# Minibinder variants against an RsaL-like HTH domain protein

The target was an RsaL-like HTH domain-containing protein from Betaproteobacteria.

Target sequence: MKAPNYTGEEVLAIRKKLRMNQMEFWWPLGITQSGGSRYESGRNIPKTVQKLLAIAYGTEKQSAAVVEALRKRDA

Starting binder sequence: STMEERFLERVDMELLIQGALAIRESIRLGLSPEKRKKLLKKMMKQQKKEQKAARKEAKKIQKIEEELNQ

Structure prediction before any mutation:
């Protein structure tokens, strides 16, 4: 499974397509509205945030693989 | 303590995973913006409860760790 590598432009596009405001989109991932705004503007998105984006907004297959990987590492 | 810290880190990650899966489910179900907002508020309230419970459990882990060091 390839590591998720979302760009700020891509996450902005996903959010707009879903018609979500920044708080709805980012808050479930533990990210403030201001933090999310900075990511959408091109701030480097850390690997942990990349994984959460994949879980929430990626394909079904990618989401399941990332969840499994994260839970296995902590076990 | 190290055991306490590892436990809390695992709980924090699990709660973030659950948050991501919850928003994923809300999208799959086609919830309206209003229903999504209501779900998010409910989820945040539940996460707060789970974090409080996790801190209680962490105190138990700390006590066990102290007993092992006796």
């Amino acid at each position: 499974m390839k590591a998720p590598n979302y760009t700020g432009e891509e996450v902005l596009a996903i959010r707009k397509k879903l018609r979500m405001n920044q708080m709805e989109f980012w808050w479930p991932l533990g990210i403030t509205q201001s933090g999310g705004s900075r990511y959408e503007s091109g701030r480097n998105i850390p690997k942990t945030v990349q994984k959460l984006l994949a879980i929430a907004y990626g394909t079904e297959k990618q989401s399941a693989a990332v969840v499994e990987a994260l839970r296995k590492r902590d076990a | 303590s190290t055991m306490e810290e590892r436990f809390l880190e695992r709980v924090d990650m699990e709660l973030l995973i659950q948050g991501a899966l919850a928003i994923r489910e809300s999208i799959r179900l086609g919830l309206s913006p209003e229903k999504r907002k209501k779900l998010l508020k409910k989820m945040m309230k539940q996460q707060k409860k789970e974090q409080k419970a996790a801190r209680k459990e962490a105190k138990k882990i700390q006590k066990i760790e102290e007993e092992l060091n006796q």

All structures and binding outcomes here are computed predictions, with no measurements behind them.

## Contacts along both binder helices

The first mutant combined I17Y and R24T in binder helix 1. I17 had rested against target V67, L70 and R71, while R24 had hydrogen-bonded to the target backbone at I55, G58 and T59. The predicted binding call was a large loss, so the starting design remained the baseline. Y17 shifted to target L52, L70 and D74, and T24 contacted only target A56. Threonine was probably too short to replace arginine's bonds, although tyrosine's bulk may also have mattered.

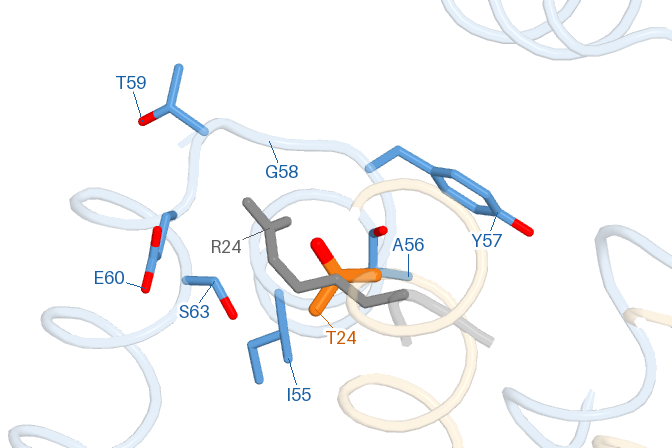
R24T beside target I55, A56, G58 and T59, with the old side chain gray, the new one orange and target residues blue. Only one of the repeated predictions is pictured each time, with dashes for its possible hydrogen bonds; the text goes by what most predictions agree on, which may be fewer bonds.

R36K and L40K altered helix 2, where R36 had formed a salt bridge with target E24 and L40 had covered target E24 and P28. Were the pair adopted, the target would be expected to be held more weakly. K36 only grazed target E24, and K40 moved to target W27, suggesting that both charge pairing and nonpolar contact had suffered.

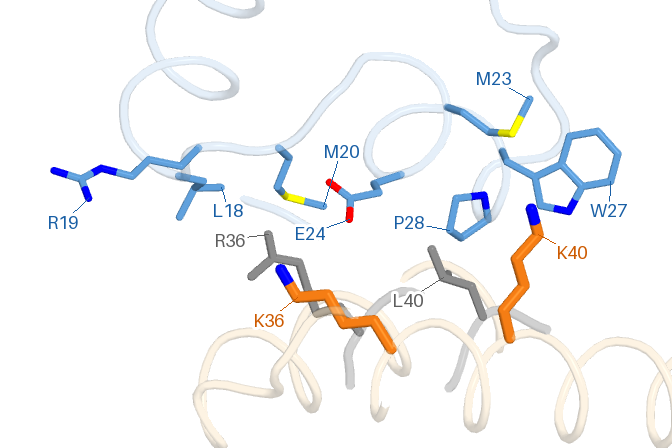
R36K and L40K near target M20, E24, W27 and P28.

R10P and R36Q replaced the arginines that had bonded to target D74 and E24, respectively. This mutant was predicted to bind less strongly than the baseline. P10 and Q36 merely brushed target D74 and M20. Besides the lost polar bonds, proline may have disturbed helix 1.

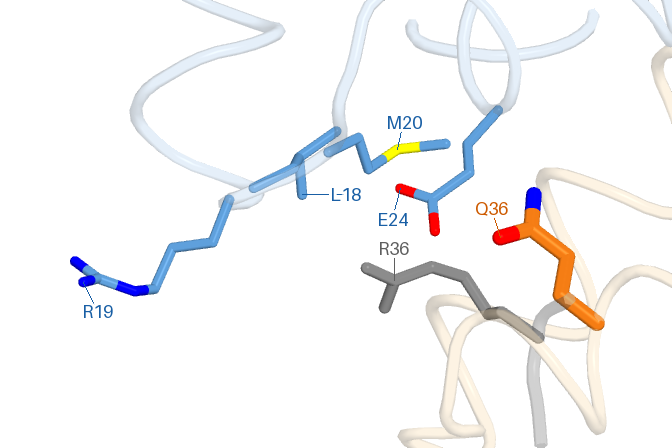
R36Q near target R19, M20 and E24.

L16M was paired with R36L. L16 had touched target L29 and L52, and R36 target M20 and E24. Modelled binding after these replacements was about unchanged, and neither was kept. M16 retained target L52, and L36 lay against target E24. The salt bridge thus appeared dispensable, at least in this combination.

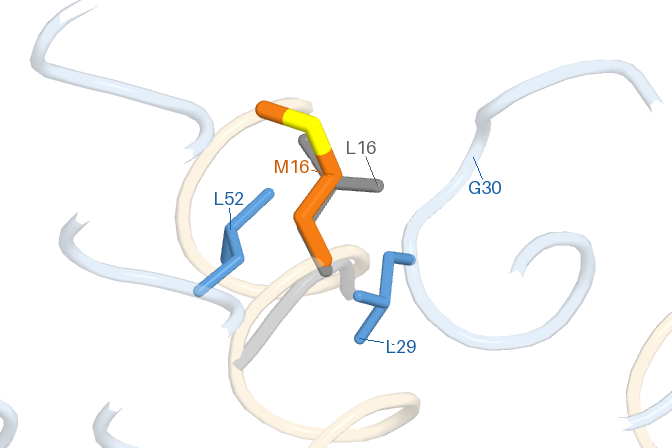
L16M beside target L29, G30 and L52.

## Positions outside the contact surface

S26M in helix 1 and Q47V in helix 2 replaced residues with no consistent target contact. With both applied, predicted binding was enhanced, and this mutant became the baseline. Neither new side chain engaged the target, although binder L40 gained contact with target W27 and the binder's arginines lost some packing. The contacts did not clearly explain the gain.

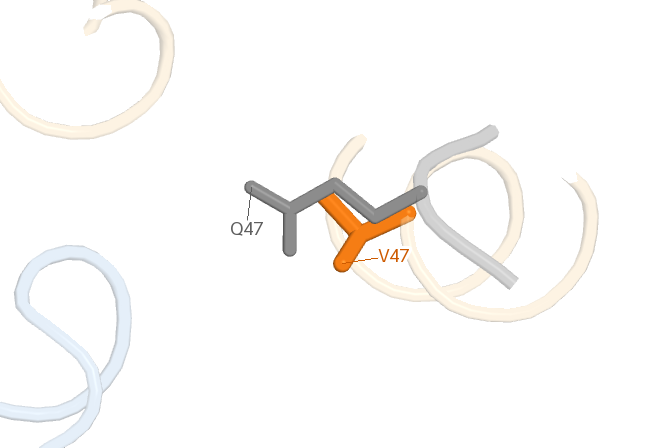
Q47V, with no target residue close enough to be drawn.

E4A changed a residue near the start of helix 1 that had no lasting contact with the target. The computed call was a gain in binding, and E4A joined the baseline. A4 made no steady contact either, so the effect was presumably indirect, perhaps through alanine's preference for helices or the removal of a charge.

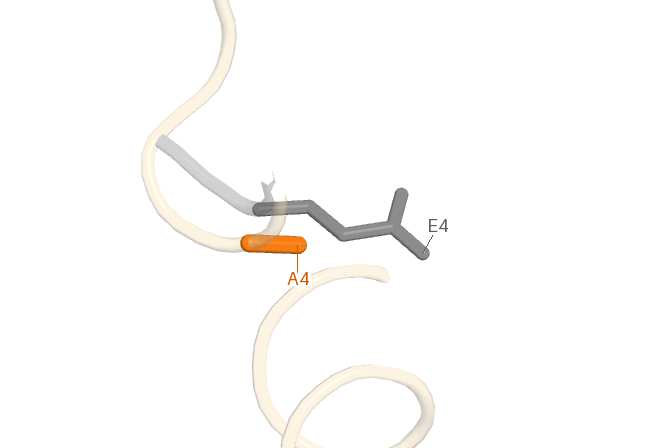
E4A, with no target residue within drawing range.

## The helix 1 face and its flanks

R24E and R36K were tested together. In the baseline, R24 had bonded to the target backbone and paired with target E60, while R36 had engaged target R19 and E24. Had they been adopted, the predicted hold on the target would have been far weaker. The mutant could not be placed reliably, leaving its contacts unknown. Repulsion between the new glutamate and target E60 was one plausible cause.

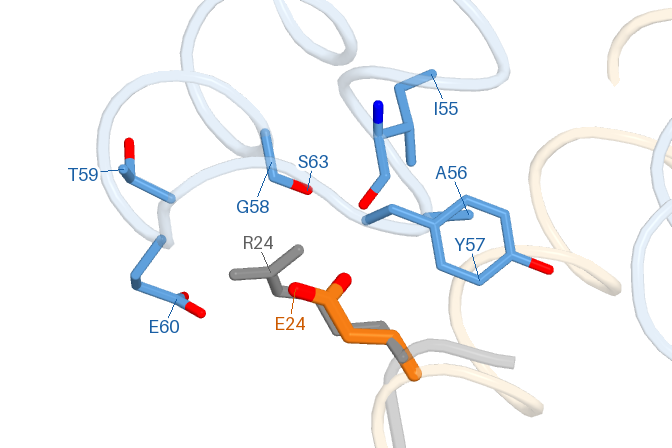
R24E laid onto the earlier design's pose, near target I55, G58, T59 and E60.

I23Y enlarged a residue nestled among target P28, L29, A56 and Y57. The mutant was modelled as binding less strongly than the baseline. Y23 kept target P28 but turned toward target M20 and E24, hydrogen-bonding to the latter's backbone. The rigid ring apparently did not fit the original pocket.

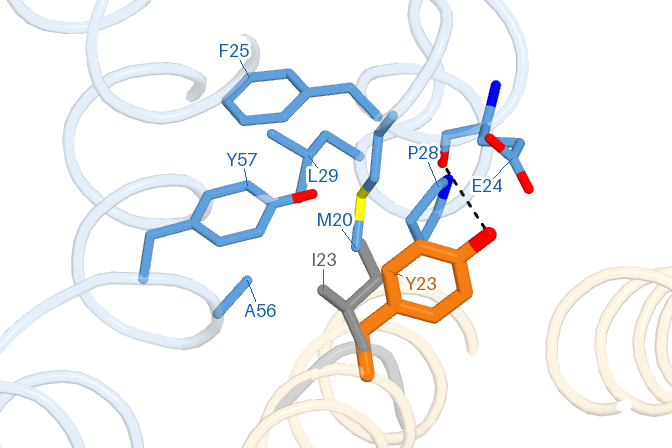
I23Y among target M20, E24, P28, A56 and Y57.

R10N and L16I changed the binder's contacts with target D74 and with target L29 and L52, respectively. Predicted binding after the pair was reduced. N10 scarcely reached D74, and although I16 kept its partners, binder I23 lost target L29 and A56. Both new residues favor helices less than those they replaced, which may have contributed.

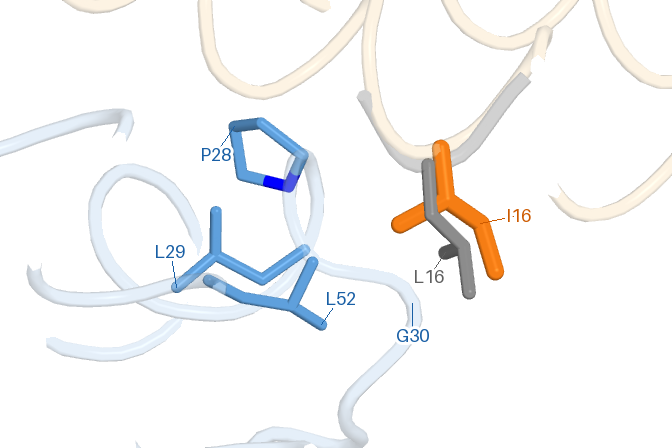
L16I beside target P28, L29 and L52.

L21F replaced a leucine lying against target I55 and V67. With it applied, computed binding was roughly maintained, and the baseline stood. F21 kept both partners while neighboring contacts rearranged, suggesting room for a larger hydrophobic group but no benefit from one.

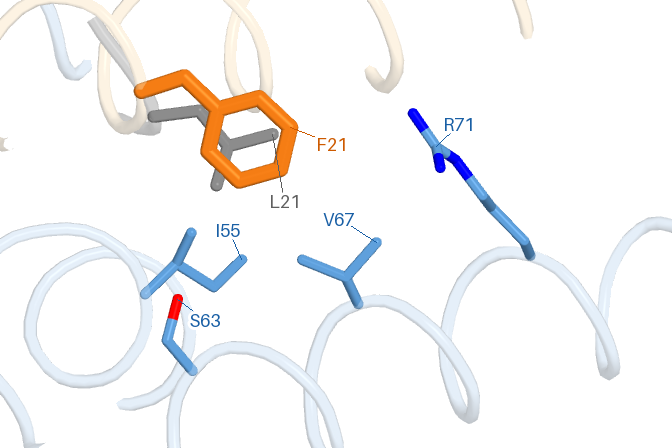
L21F near target I55, S63, V67 and R71.

R6E and R10M removed arginines early in helix 1, of which only R10 had touched the target, at D74. The predicted binding call was essentially no change, and neither was retained. The new residues made no persistent target contact, implying that the D74 contact contributed little.

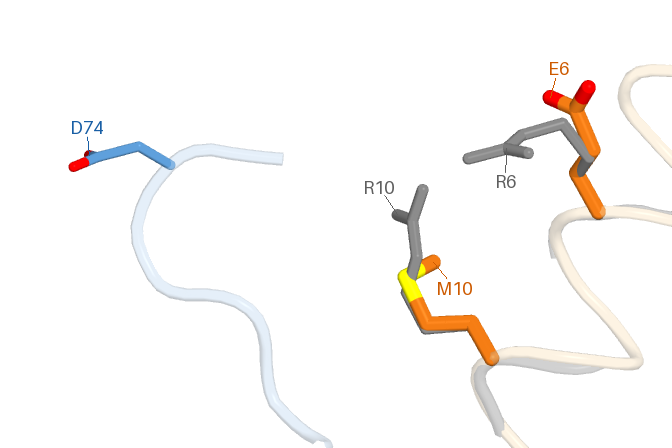
R10M and R6E, shown with target D74.

I17E put a charge where isoleucine had met target V67, L70 and R71. Were it adopted, a weaker hold on the target would be expected. E17 formed a salt bridge with target R71, but binder E14 lost its own, and the packing at position 17 disappeared. The mutant seemed to have given up hydrophobic contact merely to exchange one bridge for another.

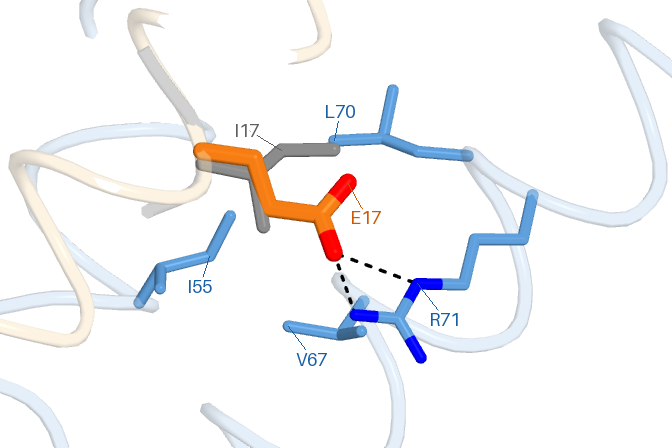
I17E beside target V67, L70 and R71.

I23M revisited the residue enclosed by target P28, L29, A56 and Y57. This mutant was predicted to bind about as strongly as the baseline and was not carried forward. The methionine traded target L29 for M20 and kept the other partners. Its flexibility probably let it occupy the pocket that tyrosine had left.

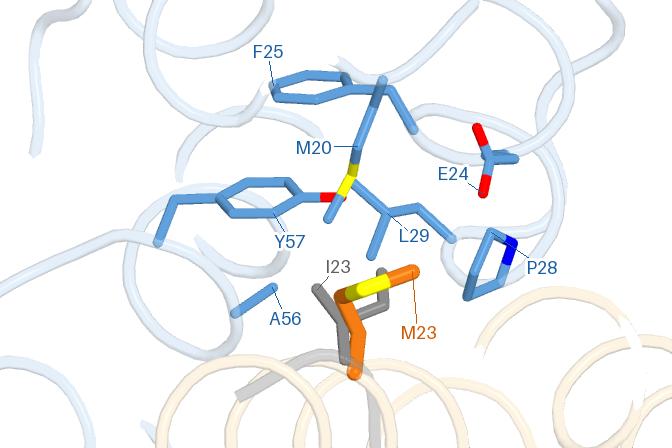
I23M among target M20, P28, A56 and Y57.

M13L accompanied R24W. M13 had touched target L70, and R24 had engaged the target stretch from I55 to S63. Computed binding afterward was about unchanged, as was the choice of baseline. L13 only skimmed L70, whereas W24 lay against target A56 and E60 and bonded to the G58 backbone. A large side chain with a hydrogen-bond donor could apparently stand in for arginine.

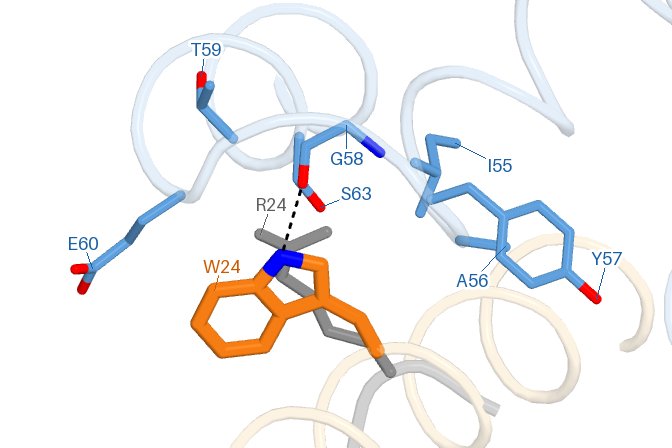
R24W near target A56, G58 and E60.

## Around target E24 to L29

R6N changed a residue without a regular target partner, and the accompanying L40F one that had contacted target E24, W27 and P28. With both applied, predicted binding was broadly maintained, and neither was kept. F40 preserved those contacts and added target M23, so this surface seemed to accommodate a ring without rewarding it.

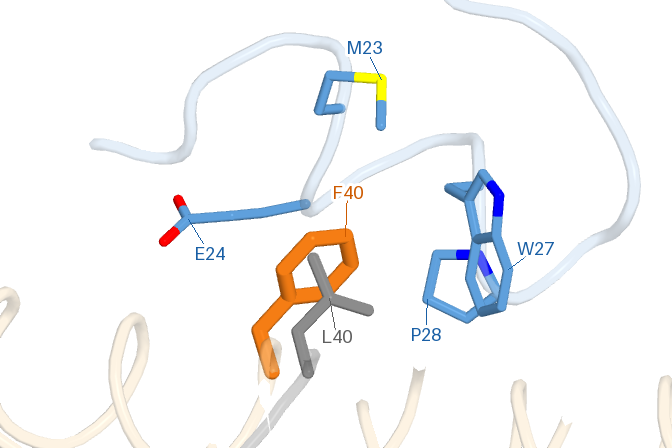
L40F against target M23, E24, W27 and P28.

L16P replaced the leucine touching target L29 and L52 in the middle of helix 1. The modelled binding call was a loss. P16 still reached both residues, but binder I17 lost target R71 and binder I23 lost target L29. Proline lacks the backbone hydrogen-bond donor a helix uses, and probably distorted this one.

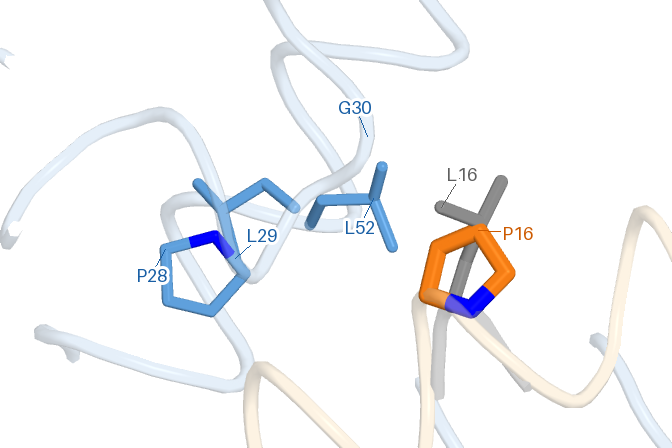
L16P beside target L29, G30 and L52.

L16A shortened the same leucine next to target L29 and L52, while V47R replaced a helix 2 valine with no stable target contact. On their adoption, the target was predicted to be held more tightly, and the mutant became the baseline. A16 kept both partners, and R47 lay along target W27 and P28, hydrogen-bonding to their backbone. Arginine's reach offered a likely explanation, but neither replacement was tested alone.

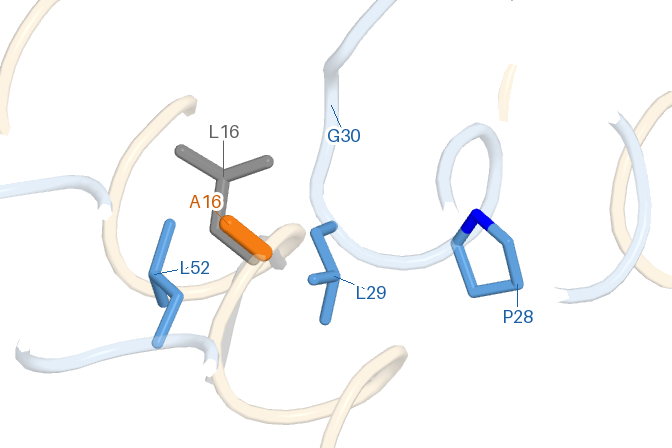
L16A beside target P28, L29 and L52.

L21P and R36Y came next. L21 had contacted target I55 and V67, and R36 had bonded to the target's R19 backbone and E24 side chain. The mutant was predicted to bind far less strongly than the baseline. P21 lost its partners, Y36 only grazed target M20, and helix 1 made new contacts with target T48 and K51. A proline-induced bend may have compounded the loss of arginine's bonds.

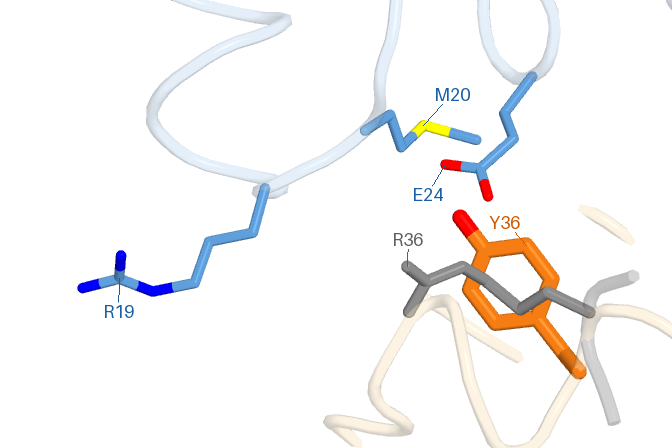
R36Y near target R19, M20 and E24.

R36D alone reversed the charge of the residue bonded to target R19 and E24. Predicted binding after this replacement was greatly reduced. D36 made no sustained contact, and binder L40 and M43 lost target M23 and W27, respectively. Because leucine had been tolerated here alongside L16M, repulsion from target E24 was a likelier cause than the missing salt bridge alone.

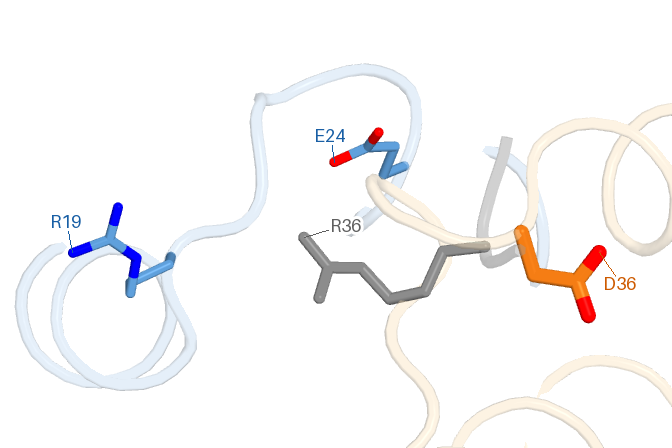
R36D near target R19 and E24.

## The interface as a whole

The best design carried E4A, L16A, S26M and Q47R, the last by way of valine. It was predicted to bind far better than the starting design, with a confidently modelled interface.

Final binder sequence: STMAERFLERVDMELAIQGALAIREMIRLGLSPEKRKKLLKKMMKQRKKEQKAARKEAKKIQKIEEELNQ

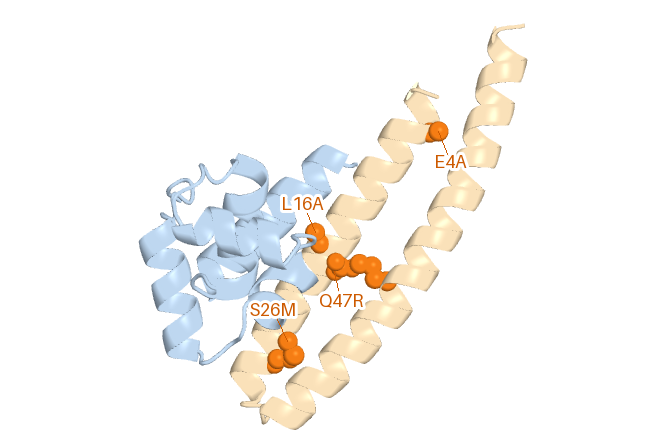
The final complex, with the target pale blue, the binder pale orange and side chains that differ from the start as orange spheres.

The predictions favored a hydrophobic face on binder helix 1: I17 against target V67, L70 and R71, A20 and L21 around target I55, and I23 and I27 around target Y57. Binder position 23 accepted isoleucine or methionine, position 21 leucine or phenylalanine, and position 16 a residue as small as alanine. On helix 2, nonpolar residues at 40, 43 and 44 covered the patch around target W27 and P28.

Around this core, the predictions favored long hydrogen-bond donors: binder R24 toward the target backbone at I55, G58 and T59, R36 toward target R19 and E24, and, in combination with A16, R47 toward target W27 and P28. Tryptophan at 24 and leucine at 36 were tolerated in paired mutants. The predictions disfavored acidic residues at binder positions 17 and 36, tyrosine at 23 and proline at 16. On the evidence of paired replacements only, they also argued against threonine or glutamate at 24 and proline at 10 or 21.